Reading a minibinder's interface with PilT, one mutant at a time

The surface our binder covers on PilT, a twitching motility protein from Eubacteriales, is mostly helical. It mixes hydrophobic side chains with exposed glycines and several charged residues. The binder, 80 residues long, lays its first and third helices across it.

The target sequence: MIKIHIGLKGSGKTKKLIEAVNNAVNVENGNVVCITDGNRLIHDIDRKVRMINTEDFNIKNFDMFEGLICGLIAQDYDITHIFIDSVFKSVPNGDMNSIEEFISDLEKLAGAFNVSFTMMVSAEADSAGANVKKYIV

The starting binder: MTEKEALQALKAFAKALEPLEKKGVKLEFGENKKGIDYLKLTVKKGKKEKTIKVTTDEVMKDKLKMDIEMHEVIVSVLKN

In silico complex, binder last:
């Protein structure tokens, strides 16, 4: 399952992320991963959550990001949920058009490995194409 | 994608697997006779052993398929 929270700065996405991640780790029967750029969330996120900083992997594009995600799933088959924050900070050349293929690939991974994805996207909701819009909550 | 981007994607995948290098996973980067970069993944547990070699050409052609195939090699050996 894929869920996308879309909104500009100050829309409350960070609080929604923290709340969702901390809830998932307490209710889900598996490991929860949160992927972000930097370490600014570490004080607010439950210590049981596995925090992944894209800077440690030199992530610069969606293909590398997908490789990281697939590697994480491969080394920990107990992962039930991956939260992705700051996607355009990790992929600075990305936009609402190029993210569509990434989201399509995540849908296939979700089905293949029974992993849920929740993504925080800093953009206007009107900029989302159909392939993104169907996942916006 | 370019060959450089394909190699970078393989490197990101491999780096995520570093915790498994002590648990029977071996990761080797190399170049074949045609000069094409590859990642060789060997996974061993007890009597089970599997190897897969993924070239940048294969990643450029179908990256998601290669990611899934590498995952299947790992899980088929380590999970069972």
């Amino acid at each position: 399952m894929i869920k996308i929270h879309i909104g500009l700065k100050g829309s409350g996405k960070t609080k929604k992320l923290i709340e969702a991640v901390n809830n998932a780790v307490n209710v889900e029967n598996g490991n929860v991963v949160c992927i972000t750029d930097g370490n600014r969330l570490i004080h607010d996120i439950d210590r049981k959550v596995r925090m992944i900083n894209t800077e440690d992997f030199n992530i610069k594009n969606f293909d590398m990001f997908e490789g990281l995600i697939c590697g994480l799933i491969a080394q920990d088959y107990d992962i039930t949920h991956i939260f992705i924050d700051s996607v355009f900070k990790s992929v600075p050349n990305g936009d609402m058009n190029s993210i569509e293929e990434f989201i399509s690939d995540l849908e296939k991974l979700a089905g293949a490995f029974n992993v849920s994805f929740t993504m925080m996207v800093s953009a206007e909701a009107d900029s989302a194409g159909a392939n993104v819009k169907k996942y916006i909550v | 994608m370019t060959e450089k981007e394909a190699l970078q994607a393989l490197k990101a995948f491999a780096k995520a697997l570093e915790p498994l290098e002590k648990k029977g996973v071996k990761l080797e980067f190399g170049e074949n006779k045609k000069g094409i970069d590859y990642l060789k993944l060997t996974v061993k547990k007890g009597k089970k052993e599997k190897t897969i070699k993924v070239t940048t050409d294969e990643v450029m052609k179908d990256k998601l398929k290669m990611d899934i195939e590498m995952h299947e090699v790992i899980v088929s050996v380590l999970k069972n």

Every structure and binding outcome here is computed, and none is measured. Each mutant is made from, and compared with, the best design so far, which we call the parent sequence.

Is Asp67Ser predicted to bind more strongly, more weakly or about the same? Much more strongly. In the binder's third helix, Asp67 rests on target Cys70 but sits close to the negative charge of target Glu66. Serine keeps the Cys70 contact and probably helps by removing that repulsion. Binder Lys63 also gains salt bridges to target Asp63 and Asp105. Ser67 joins the parent sequence.

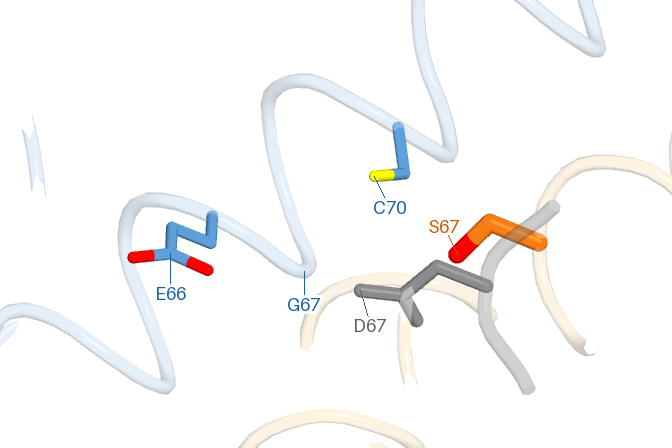
Asp67Ser near target Glu66 and Cys70, with the old side chain gray, the new one orange and target residues blue. Only one of the repeated predictions is pictured each time, with dashes for its possible hydrogen bonds; the text follows the consensus of the predictions, so the two can differ.

Does Gln8Val cost us any predicted binding? Yes, a great deal. Gln8, in the first helix, hydrogen bonds to target Asn61 and leans on target Met64. Valine still touches the methionine but has no polar group to offer Asn61, and binder Ala9 and Ala12 lose contacts too. We keep glutamine.

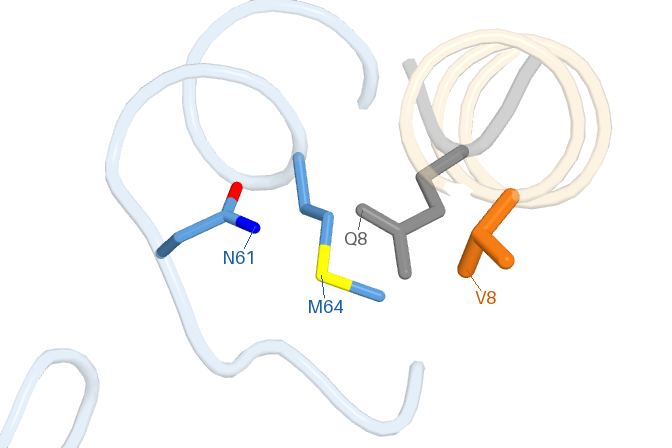
Gln8Val beside target Asn61 and Met64.

Is Gln8Asn expected to raise or lower affinity? It is expected to lower it. Asparagine retains the amide and the contact with target Met64, yet it also loses the bond to target Asn61. Being one carbon shorter, it may simply not reach.

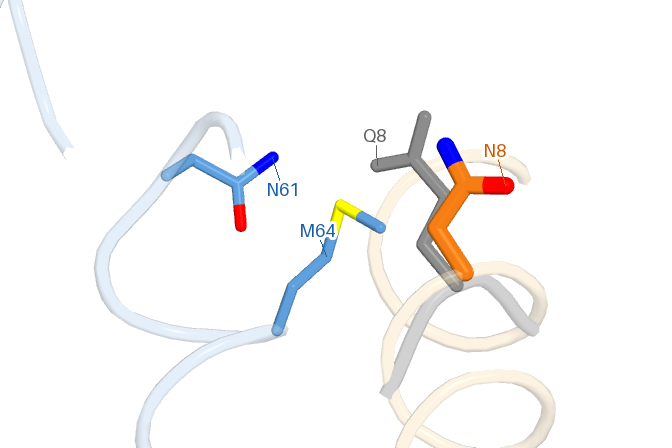
Gln8Asn with target Asn61 and Met64.

Would His71Tyr make a stronger or a weaker candidate? Much weaker, the prediction says. His71, in the third helix, lies against target Ile73, Ala74 and Phe113. Tyrosine keeps all three and adds target Tyr77, so the contacts do not explain the drop. The parent sequence stays as it is.

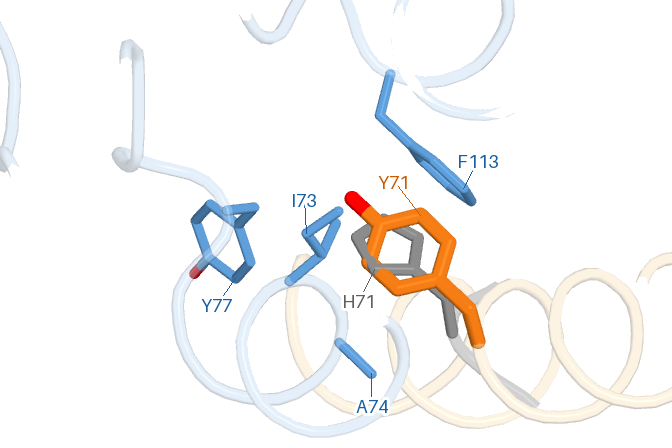
His71Tyr among target Ile73, Ala74, Tyr77 and Phe113.

Where does Glu5Asn + Phe13His + Ile74Met land: stronger, weaker or unchanged? Far weaker, as modelled. In the first helix, Asn5 replaces a like-charge encounter with target Asp63 with a hydrogen bond. His13 still covers target Gly67, Cys70 and Gly71 but loses Ala74, while Met74 in the third helix only grazes the target. A smaller, more polar ring at 13 may suit this patch poorly, though no single change can be blamed.

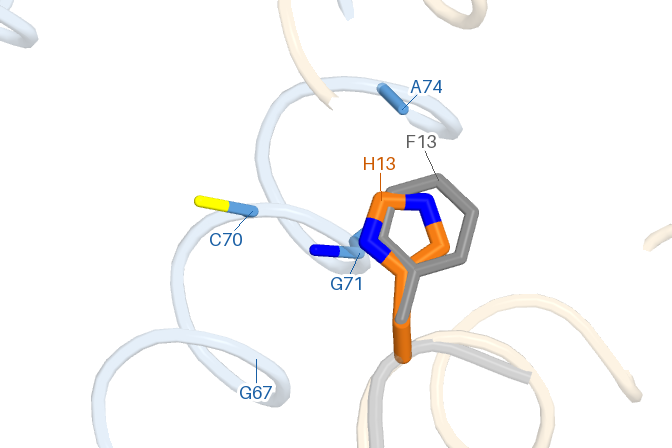
Phe13His over target Gly67, Cys70, Gly71 and Ala74.

Is there a predicted price for Met1His + Lys15Tyr + Lys63Tyr? Yes, a heavy one. The binder shifts on the target. Its N-terminal residue lets go of target Asp63, and position 15 in the first helix moves from target Phe57 to Phe113. Tyr63 ends up against target Gly71 and Gln75, without the lysine's salt bridges to target Asp63, Glu66 and Asp105. Losing those is a plausible cause, but three changes are in play.

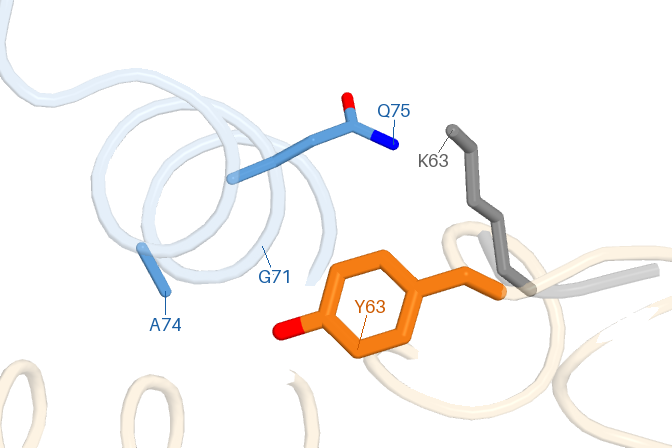
Lys63Tyr near target Gly71, Ala74 and Gln75, with the parent laid onto the mutant's pose.

Should we expect Ala12Tyr + Lys15Tyr + Lys79Tyr to enhance or reduce affinity? To reduce it sharply. Ala12, in the first helix, nestles against target Met64, Gly67 and Leu68. Tyrosine gives up Leu68, reaches target Phe57 and Ile59, and hydrogen bonds to the backbone of target Phe57 and Asn58. Tyr15 and Tyr79 keep the lysines' partners, target Phe57 and Tyr77 respectively. Bulk at 12 or the two lost positive charges could be responsible.

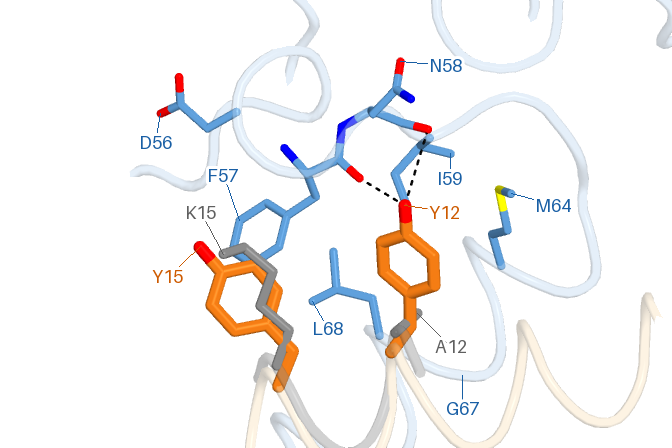
Ala12Tyr and Lys15Tyr around target Phe57, Asn58, Ile59 and Met64.

Is Lys79Leu a stronger or a weaker prospect? Much weaker, by the computation. Lys79, at the end of the third helix, lies against target Tyr77. With leucine, the binder cannot be placed on the target with any confidence, so there are no new contacts to read. The lysine's reach or charge may matter.

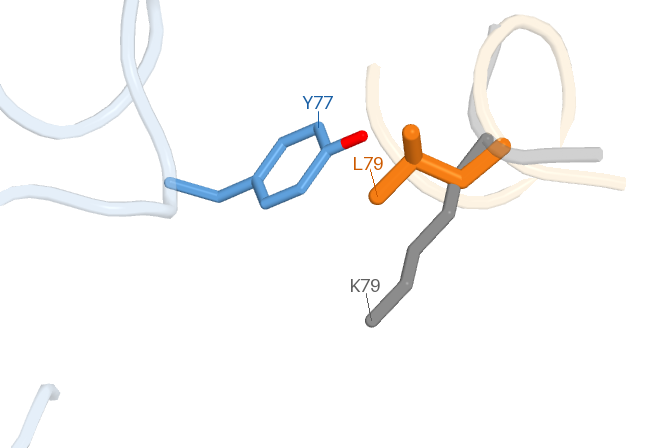
Lys79Leu beside target Tyr77, with the mutant laid onto the parent's pose.

Does Ala12Gln count as stronger, weaker or no different? It is predicted to be far weaker. Like tyrosine, glutamine reaches target Phe57 and Ile59 and bonds to the Phe57 backbone, but loses target Leu68. Binder Gln8 also loses its bond to target Asn61. A long polar side chain seems a poor fit for this hydrophobic hollow.

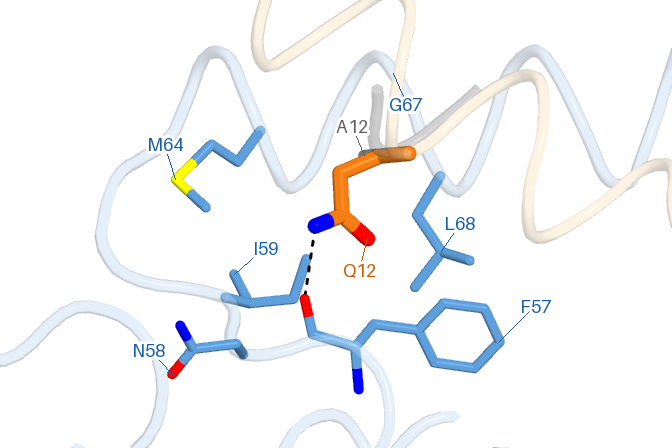
Ala12Gln among target Phe57, Ile59, Met64 and Leu68.

Do we give up any binding with Ala12Val? No, predicted binding improves. Valine gives up target Gly67 and picks up Phe57 and Ile59, while holding on to both Met64 and Leu68. A compact, branched hydrocarbon appears to fill the hollow without crowding it. Val12 enters the parent sequence.

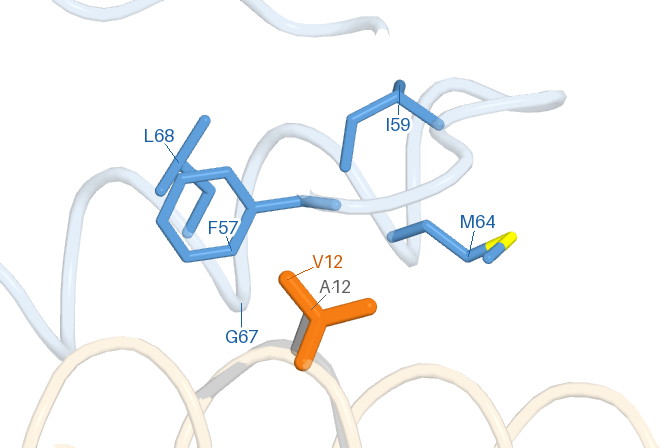
Ala12Val among target Phe57, Ile59, Met64 and Leu68.

Is Ile74Phe expected to help or hurt affinity? It is expected to hurt it badly. Binder Ile74, in the third helix, only brushes target Ala74. Phenylalanine settles against it and target Tyr77, but binder Pro19, Leu64 and Ile68 each lose a contact. The ring may be accommodated at the expense of the fit elsewhere.

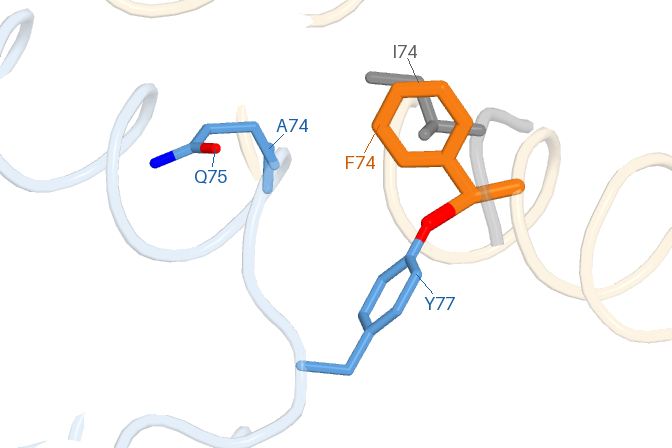
Ile74Phe near target Ala74, Gln75 and Tyr77.

Would Ala16Ile be the stronger or the weaker candidate? The weaker, it seems from the model. Ala16, in the first helix, sits on target Gly71. Isoleucine adds target Phe57, Leu68 and Leu72, plus a backbone hydrogen bond to target Gln75, while binder Ala9, Pro19 and Leu64 lose contacts. Perhaps a small residue lets the helix lie closer.

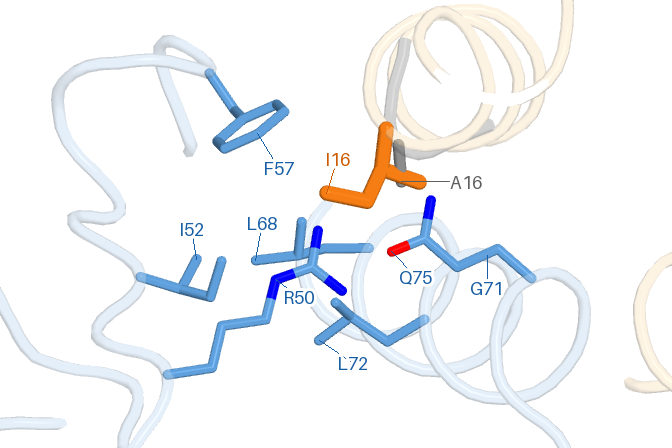
Ala16Ile against target Phe57, Leu68, Gly71, Leu72 and Gln75.

How does Ala9Asn + Val12Pro + Lys63Gly sort: stronger, weaker or level? Far weaker in prediction. The binder shifts, and Asn9 in the first helix merely skims target Asn61, Asp63 and Met64, where alanine rested on Asp63. Pro12 loses target Phe57 and Leu68, and Gly63 forfeits all the lysine's salt bridges. Proline and glycine also tend to destabilize helices, so there are several suspects.

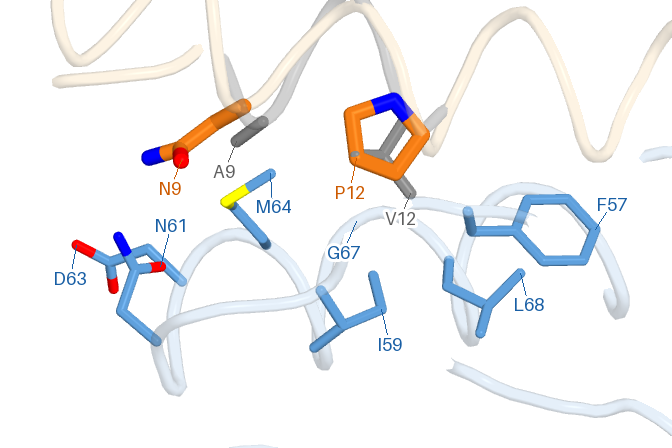
Val12Pro and Ala9Asn near target Phe57, Ile59, Asp63 and Met64.

Does Phe13Tyr + Leu17Val + His71Tyr cost us anything? No, it gains predicted binding. Tyr13 covers the same target residues as phenylalanine: Gly67, Cys70, Gly71 and Ala74. A turn further along, Val17 trades target Ala74 and Gln75 for Gly71, and Tyr71 again adds target Tyr77. His71Tyr alone fared badly in an earlier parent, so its effect may depend on its neighbors. None of the three earns individual credit, and all join the parent sequence.

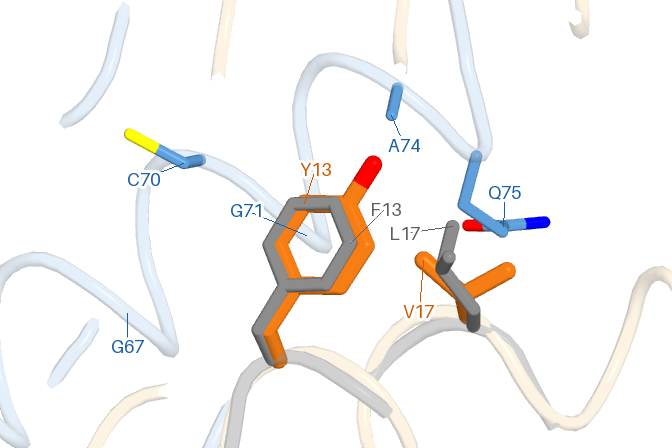
Phe13Tyr and Leu17Val over target Gly67, Cys70, Gly71, Ala74 and Gln75.

Is Ser67Ala expected to enhance or reduce affinity? Neither. Alanine rests on target Cys70 just as serine does. The hydroxyl appears dispensable, which supports the idea that the earlier gain came from removing aspartate's charge. Serine stays.

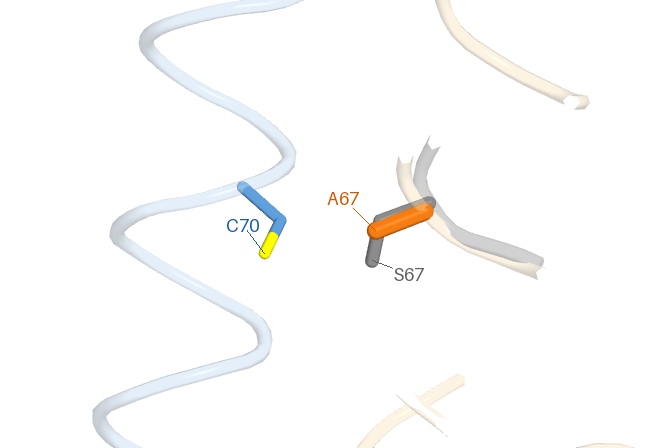
Ser67Ala beside target Cys70.

Would Tyr13Leu give us a stronger or a weaker binder? A much weaker one, computationally. Leucine touches target Gly67, Cys70 and Gly71 but, like histidine, misses Ala74. Binder Lys63 also exchanges target Glu66 for Glu101. Glycines leave a helix surface flat and open, and a broad aromatic ring probably covers it better.

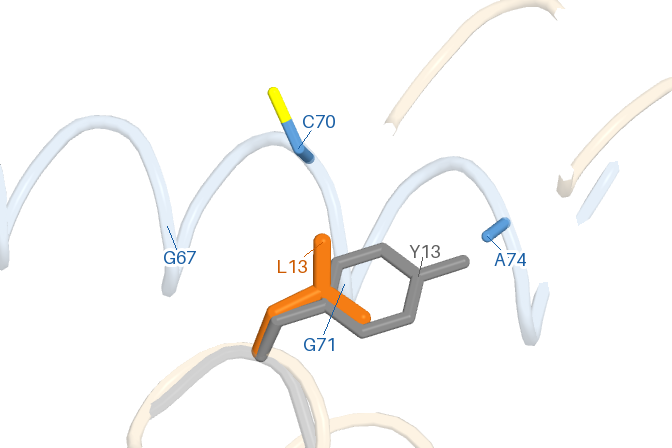
Tyr13Leu over target Gly67, Cys70, Gly71 and Ala74.

Is Leu20Tyr stronger, weaker or unchanged? It is modelled as weaker. Both side chains, late in the first helix, lean on target Gln75. The ring finds no new partner, and binder Pro19 loses its touch on Gln75, though small gains elsewhere leave the cause unclear.

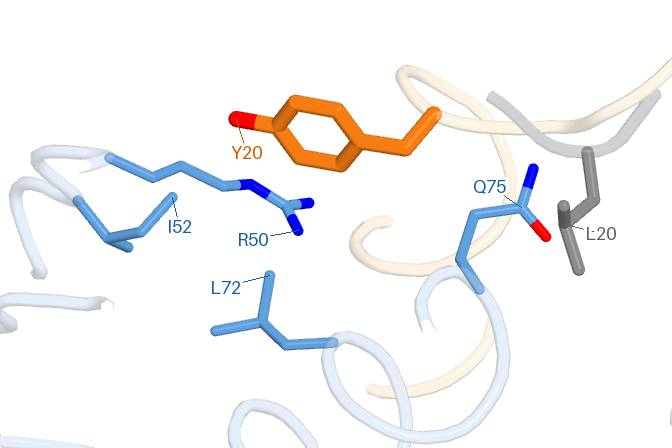
Leu20Tyr near target Arg50, Leu72 and Gln75, with the parent laid onto the mutant's pose.

Does Val17Tyr sacrifice any predicted binding? Yes, a lot. Val17 lies close against target Gly71, whereas the tyrosine mutant has no reliable modelled placement. A position that has housed leucine and valine may lack room for a ring.

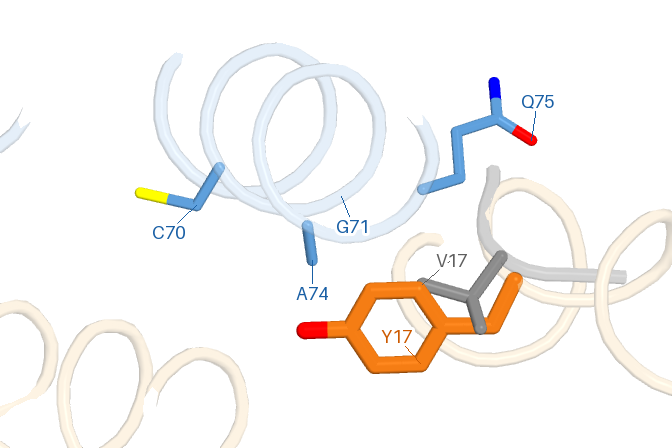
Val17Tyr near target Cys70, Gly71, Ala74 and Gln75.

Should Pro19Asp raise or lower expected affinity? It does neither. Pro19, in the first helix, touches target Gln75, and aspartate makes no lasting contact. Binder Val17 picks up Gln75 instead, which may compensate. The parent sequence keeps proline.

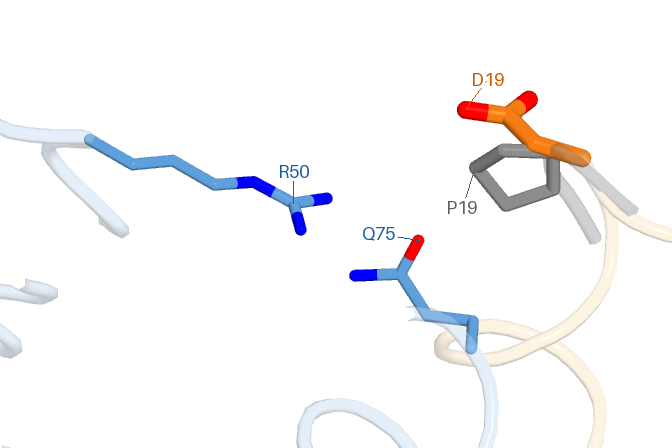
Pro19Asp near target Arg50 and Gln75.

The best design overall carries Ala12Val + Phe13Tyr + Leu17Val + Asp67Ser + His71Tyr. It is predicted to bind far better than the starting binder, with a confidently modelled interface.

Its sequence: MTEKEALQALKVYAKAVEPLEKKGVKLEFGENKKGIDYLKLTVKKGKKEKTIKVTTDEVMKDKLKMSIEMYEVIVSVLKN

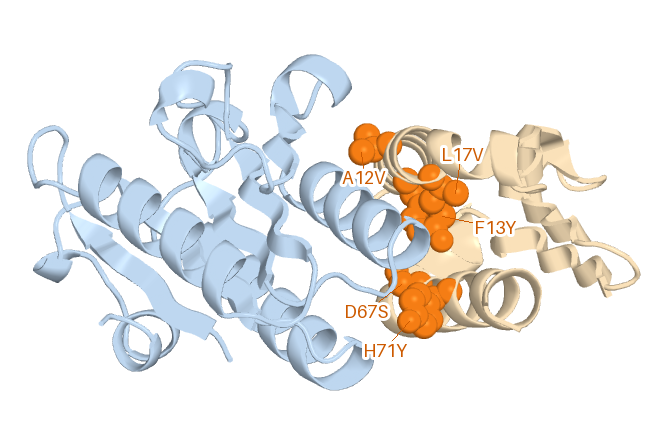
The final complex, with the target pale blue, the binder pale orange and the changed side chains as orange spheres.

So what does PilT want? On the binder's first helix, the predictions favor a compact hydrophobe at 12, in the hollow formed by target Phe57, Ile59, Met64 and Leu68, and a broad aromatic ring at 13, spanning target Gly67 to Ala74. Facing target Gly71, they favor alanine at 16 and a modest aliphatic residue at 17. Gln8 and Leu20 outperform their tested replacements, while 19 tolerates aspartate.

On the third helix, they favor a small, neutral residue at 67, near target Glu66 and Cys70, and lysine at 79, against target Tyr77. Lys63, bridging target Asp63, Glu66 and Asp105, looks worth keeping, although it is never changed alone. Tyr71 is supported only alongside the other changes in the final design.

The predictions argue against negative charge at 67, long polar side chains at 12 and extra bulk at 16, 17, 20 or 74. Several mutants that touch more of the target are predicted to bind worse, so a new contact needs weighing against the fit of both helices.